Substitutions in a minibinder against translation elongation factor-like protein

The target was translation elongation factor-like protein, with the sequence: MEEKLIGKITHYFTNIGVGVIEITDNKLKVGDSIHIKGTATDFEQKIASMQIEHENVKEAEAGQAIGLKVDQAVRDNDQVFKIIE

The starting binder was: QEFEVELEADEDEKLARFRFPDDPGVEVAVYYKPSTGKYMIFPLRDGDLAPVPLSRRTLRRIRRIARRLIAQQ

Backbone model:
Amino acid sequence: MEEKLIGKITHYFTNIGVGVIEITDNKLKVGDSIHIKGTATDFEQKIASMQIEHENVKEAEAGQAIGLKVDQAVRDNDQVFKIIE
Amino acid sequence: QEFEVELEADEDEKLARFRFPDDPGVEVAVYYKPSTGKYMIFPLRDGDLAPVPLSRRTLRRIRRIARRLIAQQ
Repeated sequence: MEEKLIGKITHYFTNIGVGVIEITDNKLKVGDSIHIKGTATDFEQKIASMQIEHENVKEAEAGQAIGLKVDQAVRDNDQVFKIIE
Repeated sequence: QEFEVELEADEDEKLARFRFPDDPGVEVAVYYKPSTGKYMIFPLRDGDLAPVPLSRRTLRRIRRIARRLIAQQ
């Protein structure tokens, strides 16, 4: 298993289960698997959909922030990695 | 287009939820941060992030109402 840095969680909306990821490195696409980890957080999930500015997008790159429905609760500054294999 | 508004609060964030009687599977969740003037808008269908066609007029109304409701708190 190989992982590449994507960015970090900057916000979590508990009422709708949406986390905001600020992408600092690489690209992220619908269908990718990611690993979210921090002090209290360690899980993997597939990206089924993601949004930029209220619109669904198929991919996102460094410099963008996305909304994503997360499988478990996340915290600000949790790291996000893309799983390659 | 008619919608209903519920304001859901948590301690650090204020989220306005908009539902549409003519399409009950659709919800638009809006976060407005008064300190920066920025919005985050999340169209959802059946609880999942999904494309929801929203006219520019509807988006303006939603932003205006969310700003008013959130700034009142």

All structures and effects on binding were computed, and none was tested by experiment.

Trial 1 made F42L in the starting binder, the first reference. F42, on the binder's fourth strand, lay against target F13, I16 and V18. The result was a large predicted loss. The variant could not be placed reliably on the target, suggesting that leucine covered this hydrophobic patch less well than the flat ring.

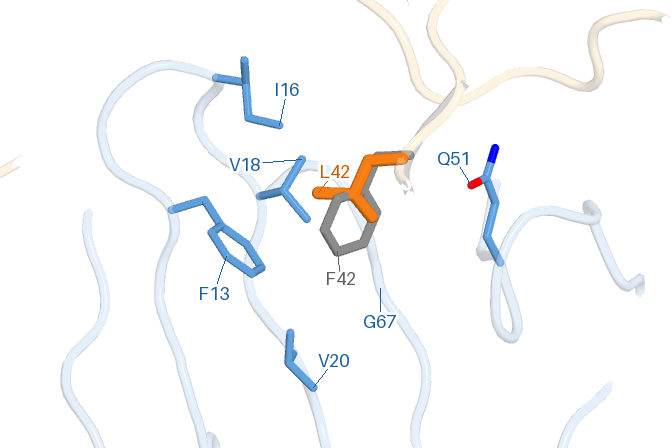
F42L is shown near target F13, I16 and V18, with the old side chain gray, the new one orange and target residues blue. These views use one predicted model apiece and draw its polar contacts as dashes; a bond that most other predictions lack is treated as absent in the text.

Trial 2 tested F42I+P51Y, replacing the same ring and a loop proline that touched target N56. The pair was predicted to be damaging. Again no dependable binding arrangement emerged, so contacts could not explain the result, although trial 1 made the missing ring a likely cause.

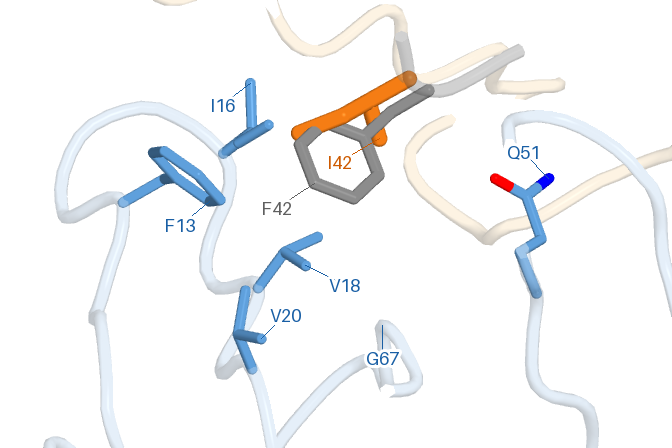
F42I is shown with target F13, I16 and V18.

Trial 3 made L59M in the binder's helix, where leucine grazed target H54. It was predicted to be tolerated, with no clear change, and was not kept. Methionine also only grazed H54, and new contacts elsewhere with target H11, N15 and I16 brought no evident benefit.

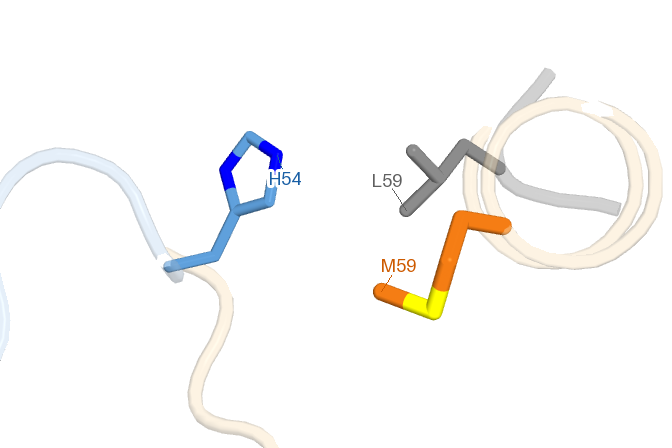
L59M is shown beside target H54.

Trial 4 combined K33V+M40Y. K33, on the third strand, had no steady target contact, while M40 rested on target F13 and V20. A large gain was predicted, and this design became the reference. V33 now met target H11 and F13, Y40 kept methionine's partners, and binder Y31 reached target I16. A strand-favoring valine and a broad ring probably enclosed F13 better, though their contributions were not separated.

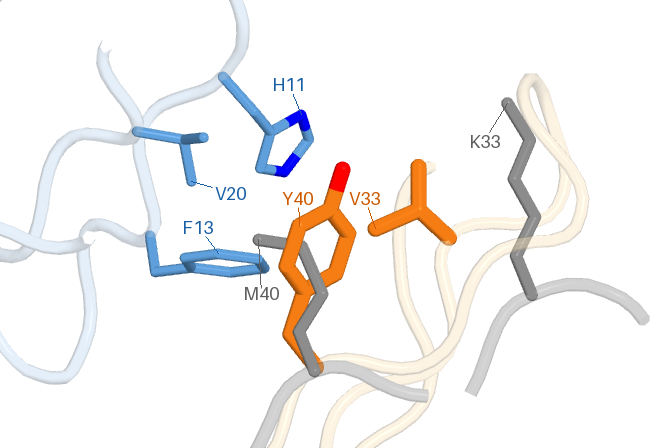
K33V+M40Y is shown with target H11, F13 and V20.

Trial 5 made P43A on the fourth strand, where proline touched target H54 and hydrogen-bonded through its backbone to target Q51. The substitution was predicted to be advantageous and was carried forward. Alanine kept both contacts, while binder I41 gained contact with target E53 and a backbone-to-backbone hydrogen bond with H54. Binder L49 lost its links to target N56 and G67. Removing proline's constraint may have let the strand pair more closely with the target backbone.

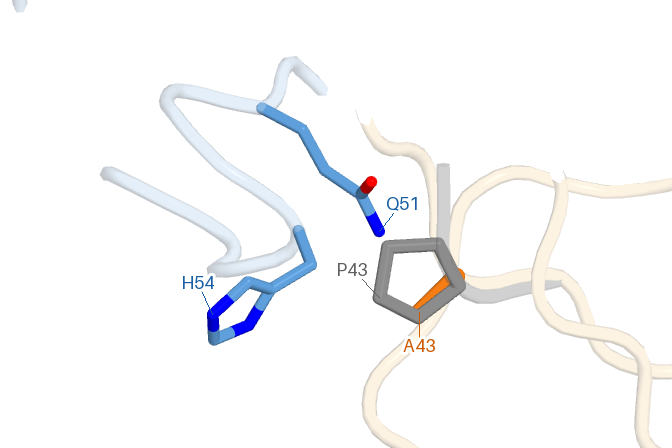
P43A is shown with target Q51 and H54.

Trial 6 applied Y40F+I41L+R63K to this new reference. Y40 touched target F13 and V20, I41 lay against target E53 and H54, and R63 formed a salt bridge with E53. The variant was predicted to bind more weakly. F40 kept its partners, but L41 retained only H54, and K63 lost the salt bridge despite keeping the charge. Reduced contact with E53 was a plausible cause.

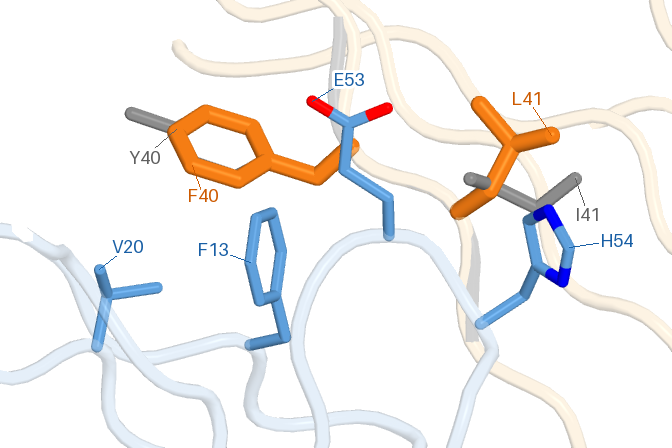
Y40F+I41L is shown with target F13, V20, E53 and H54.

Trial 7 tested E8D+L15H+Y31V across the binder's sheet. E8 hydrogen-bonded to target N15, L15 brushed it, and Y31 covered target F13 and I16. A loss was predicted. H15 bonded to N15, but D8 made no steady contact and V31 reached only F13. Binder L44 also left I16, and binder D48 lost its salt bridge with target K69. The shorter side chains at 8 and 31 probably lacked reach.

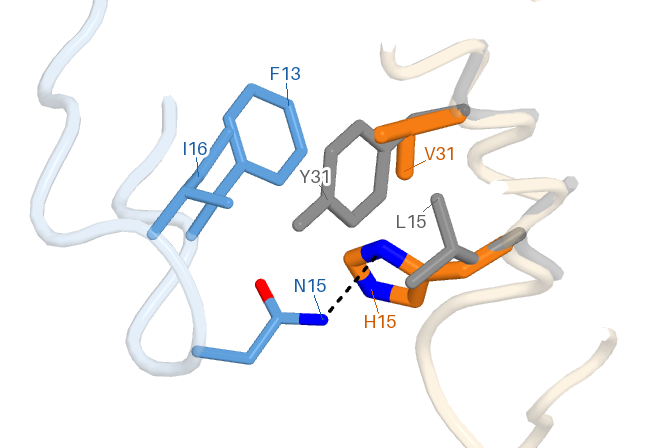
L15H+Y31V is shown with target F13, N15 and I16.

Trial 8 made L44Y at a fourth-strand position touching target I16. This was predicted to be strongly damaging. Tyrosine still touched I16, while the hydrogen bond to target N15 passed from binder E8 to Y31. The bulkier ring may have shifted the sheet, but the contacts did not explain so large a loss.

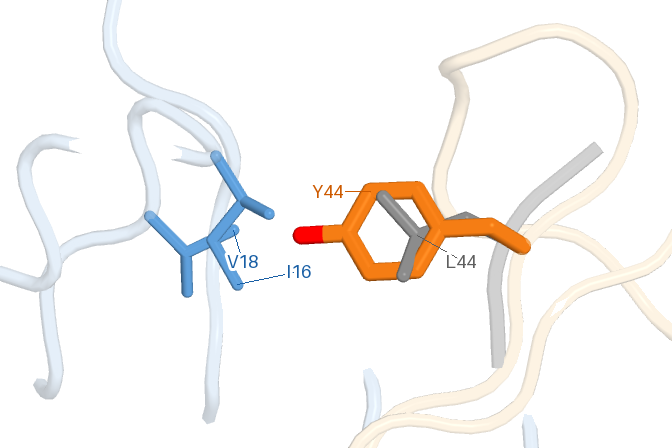
L44Y is shown with target I16 and V18.

Trial 9 made Y39W, also on the fourth strand, where tyrosine had no lasting target contact. Predicted binding was essentially unchanged, and the reference stayed. Tryptophan made no steady contact either, consistent with a side chain outside the interface.

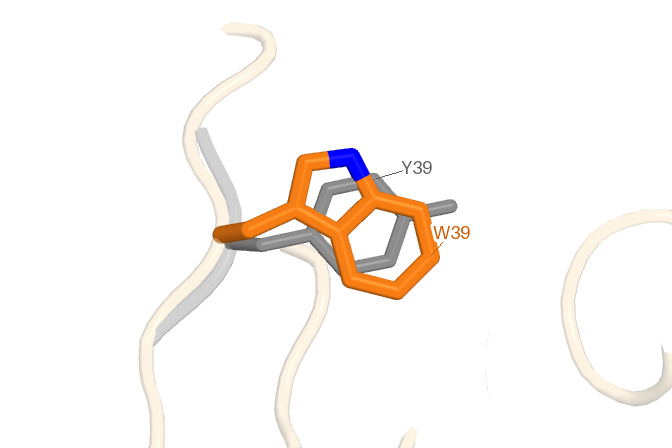
Y39W is shown with no target residue near enough to draw.

Trial 10 combined I41Y+F42A+L49M. I41 met target E53 and H54, and F42 covered the hydrophobic patch. The loop residue L49 sat against target V18, Q51 and L68, with a backbone hydrogen bond to target S49. The design was predicted to bind much more weakly. A42 bonded to H54 through its backbone but left the patch, Y41 lost the backbone pairing, and M49 added target G67 and N56. The added contacts apparently could not replace the buried ring.

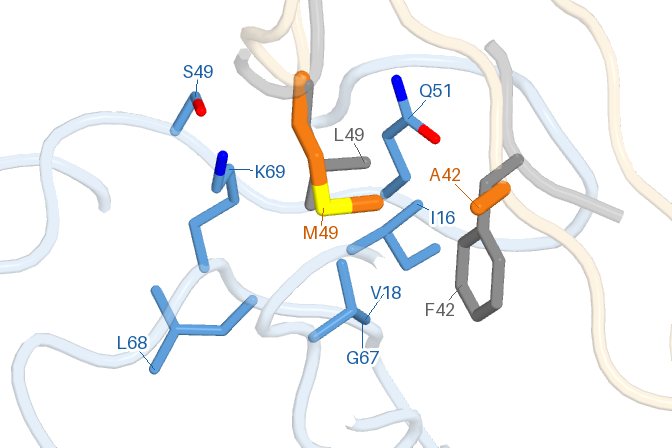
F42A+L49M is shown with target I16, V18, Q51 and L68.

Trial 11 tested V33T+F42T+G47W. V33 touched target H11 and F13, F42 occupied the patch, and the G47 backbone bonded to target K69. The predicted loss was large. T33 lost F13, T42 only skimmed the target, and binder L49 came off target V18, although W47 reached target I16. The small, polar threonines probably suited this nonpolar surface poorly, but no substitution was isolated.

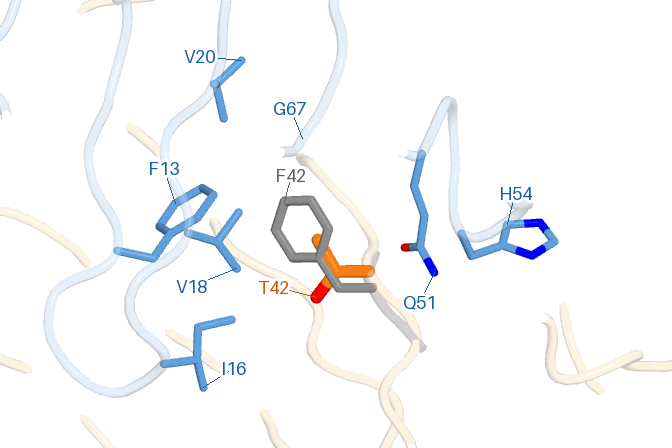
F42T is shown with target F13, I16, V18, Q51 and H54.

Trial 12 made L15F+P51I+R63W. L15 brushed target N15, P51 touched target N56, and R63 paired with target E53. Together they were predicted to be damaging. F15 lay against N15 and I51 kept N56, but the salt bridge and the hydrogen bond from binder E8 to N15 disappeared. Nonpolar bulk seemed a poor exchange for polar bonds to these target loops.

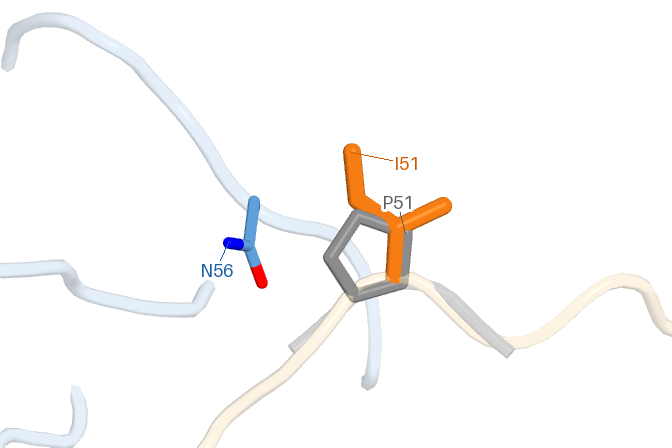
P51I is shown beside target N56.

Trial 13 tested F42I+A43T, changing the ring on the patch and the alanine against target Q51 and H54. Much weaker binding was predicted. T43 added hydrogen bonds to Q51 and the H54 backbone, and I42 kept target F13 and I16, but both I42 and binder L49 lost target V18. The extra polar bonds likely failed to offset uncovering V18.

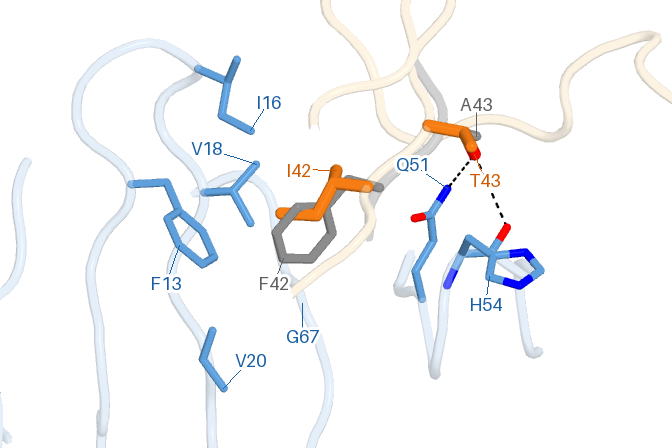
F42I+A43T is shown with target F13, I16, V18, Q51 and H54.

Trial 14 combined Y31F+L49Q. Y31 rested on target F13 and I16, and L49 on target V18, Q51 and L68. The outcome was a large predicted loss. F31 kept its partners and added target N15. Q49 hydrogen-bonded to target S49 and the backbone of target G67 and K69, but lost V18. This pointed to the polar glutamine as the likelier cause.

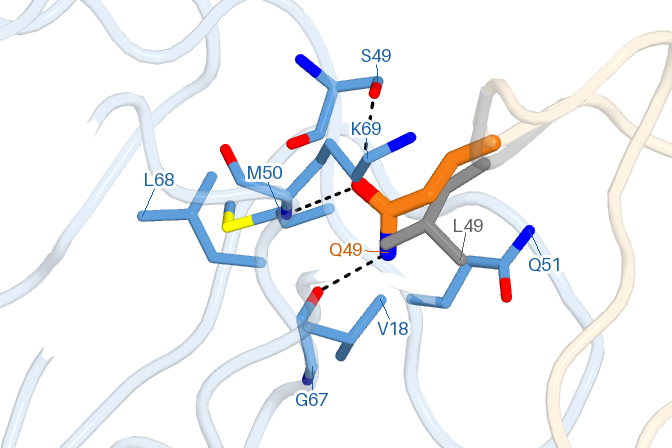
L49Q is shown with target V18, S49, G67 and K69.

Trial 15 made F42L+R63M, replacing the ring on the patch and the arginine paired with target E53. The pair was predicted to be severely damaging. L42 touched target F13 and V18 but missed I16, M63 had no steady contact, and binder E8 lost target N15. As trial 1 suggested, leucine seemed unable to span the patch.

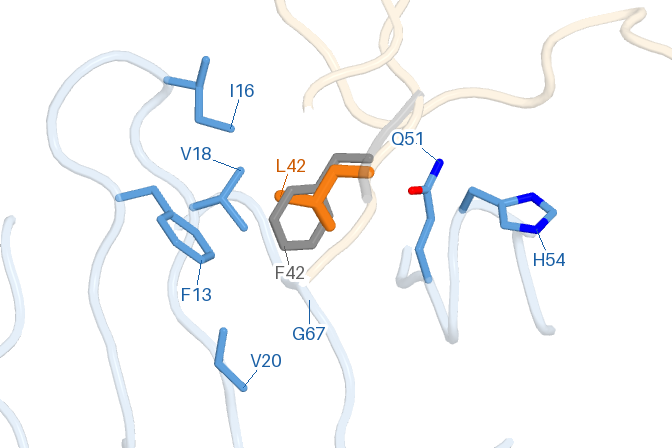
F42L is shown with target F13, I16 and V18.

Trial 16 tested Y31F+P34I+L59M, still on the reference from trial 5. Y31 touched target F13 and I16, the loop residue P34 had no steady contact, and L59 grazed target H54. The variant was predicted to bind more tightly and became the reference. F31 and binder L15 settled against target N15, M59 made fuller contact with H54, and I34 stayed off the interface. Closer packing at both sites may have helped, but credit could not be assigned, and L59M alone had been neutral in the starting binder.

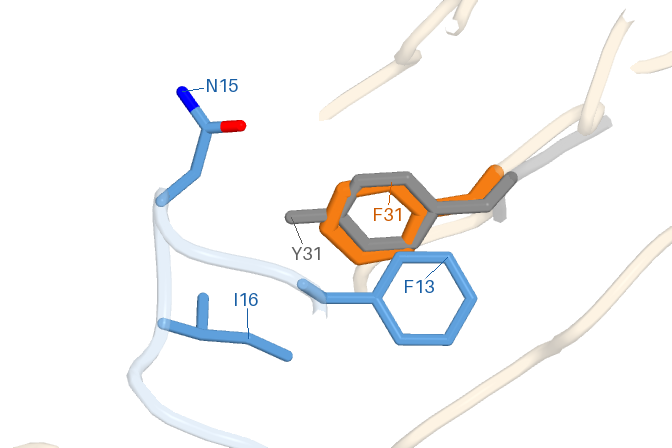
Y31F is shown with target F13, N15 and I16.

The best design carried Y31F+K33V+P34I+M40Y+P43A+L59M and had a confidently modeled interface, with a large predicted gain over the start. Its sequence was: QEFEVELEADEDEKLARFRFPDDPGVEVAVFYVISTGKYYIFALRDGDLAPVPLSRRTMRRIRRIARRLIAQQ

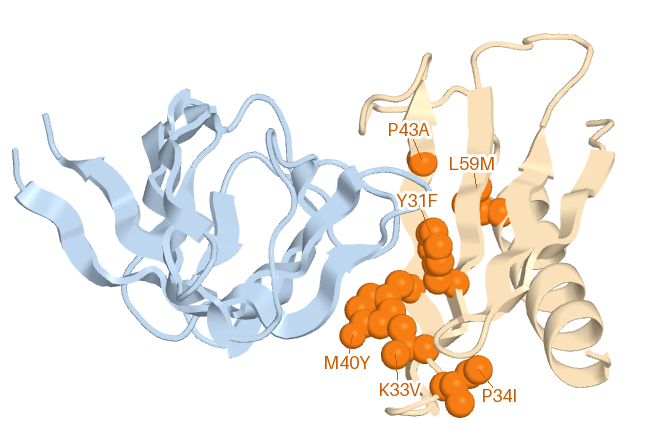
The final complex is shown with the target pale blue, the binder pale orange and side chains that differ from the start as orange spheres.

Overall, the predictions favored continuous nonpolar cover over target F13, I16, V18 and V20. On the binder, this meant phenylalanine at 42 and leucine at 49, supported by aromatic rings at 31 and 40, valine at 33 and leucine at 44. Beside that patch, they favored isoleucine at 41 and a small alanine at 43, with backbone hydrogen bonds to target H54 and Q51, and accommodated methionine at 59 against H54. At the rim, the best design kept acidic side chains, with binder E8, E13 and D48 meeting target N15, H11 and K69, respectively.

The clearest things to avoid, by these predictions, were a smaller side chain at binder position 42, proline at 43 and tyrosine at 44. Evidence from combined substitutions also argued against shortening binder residues 8 and 31, replacing binder R63, or trading nonpolar contact with target V18 for extra hydrogen bonds.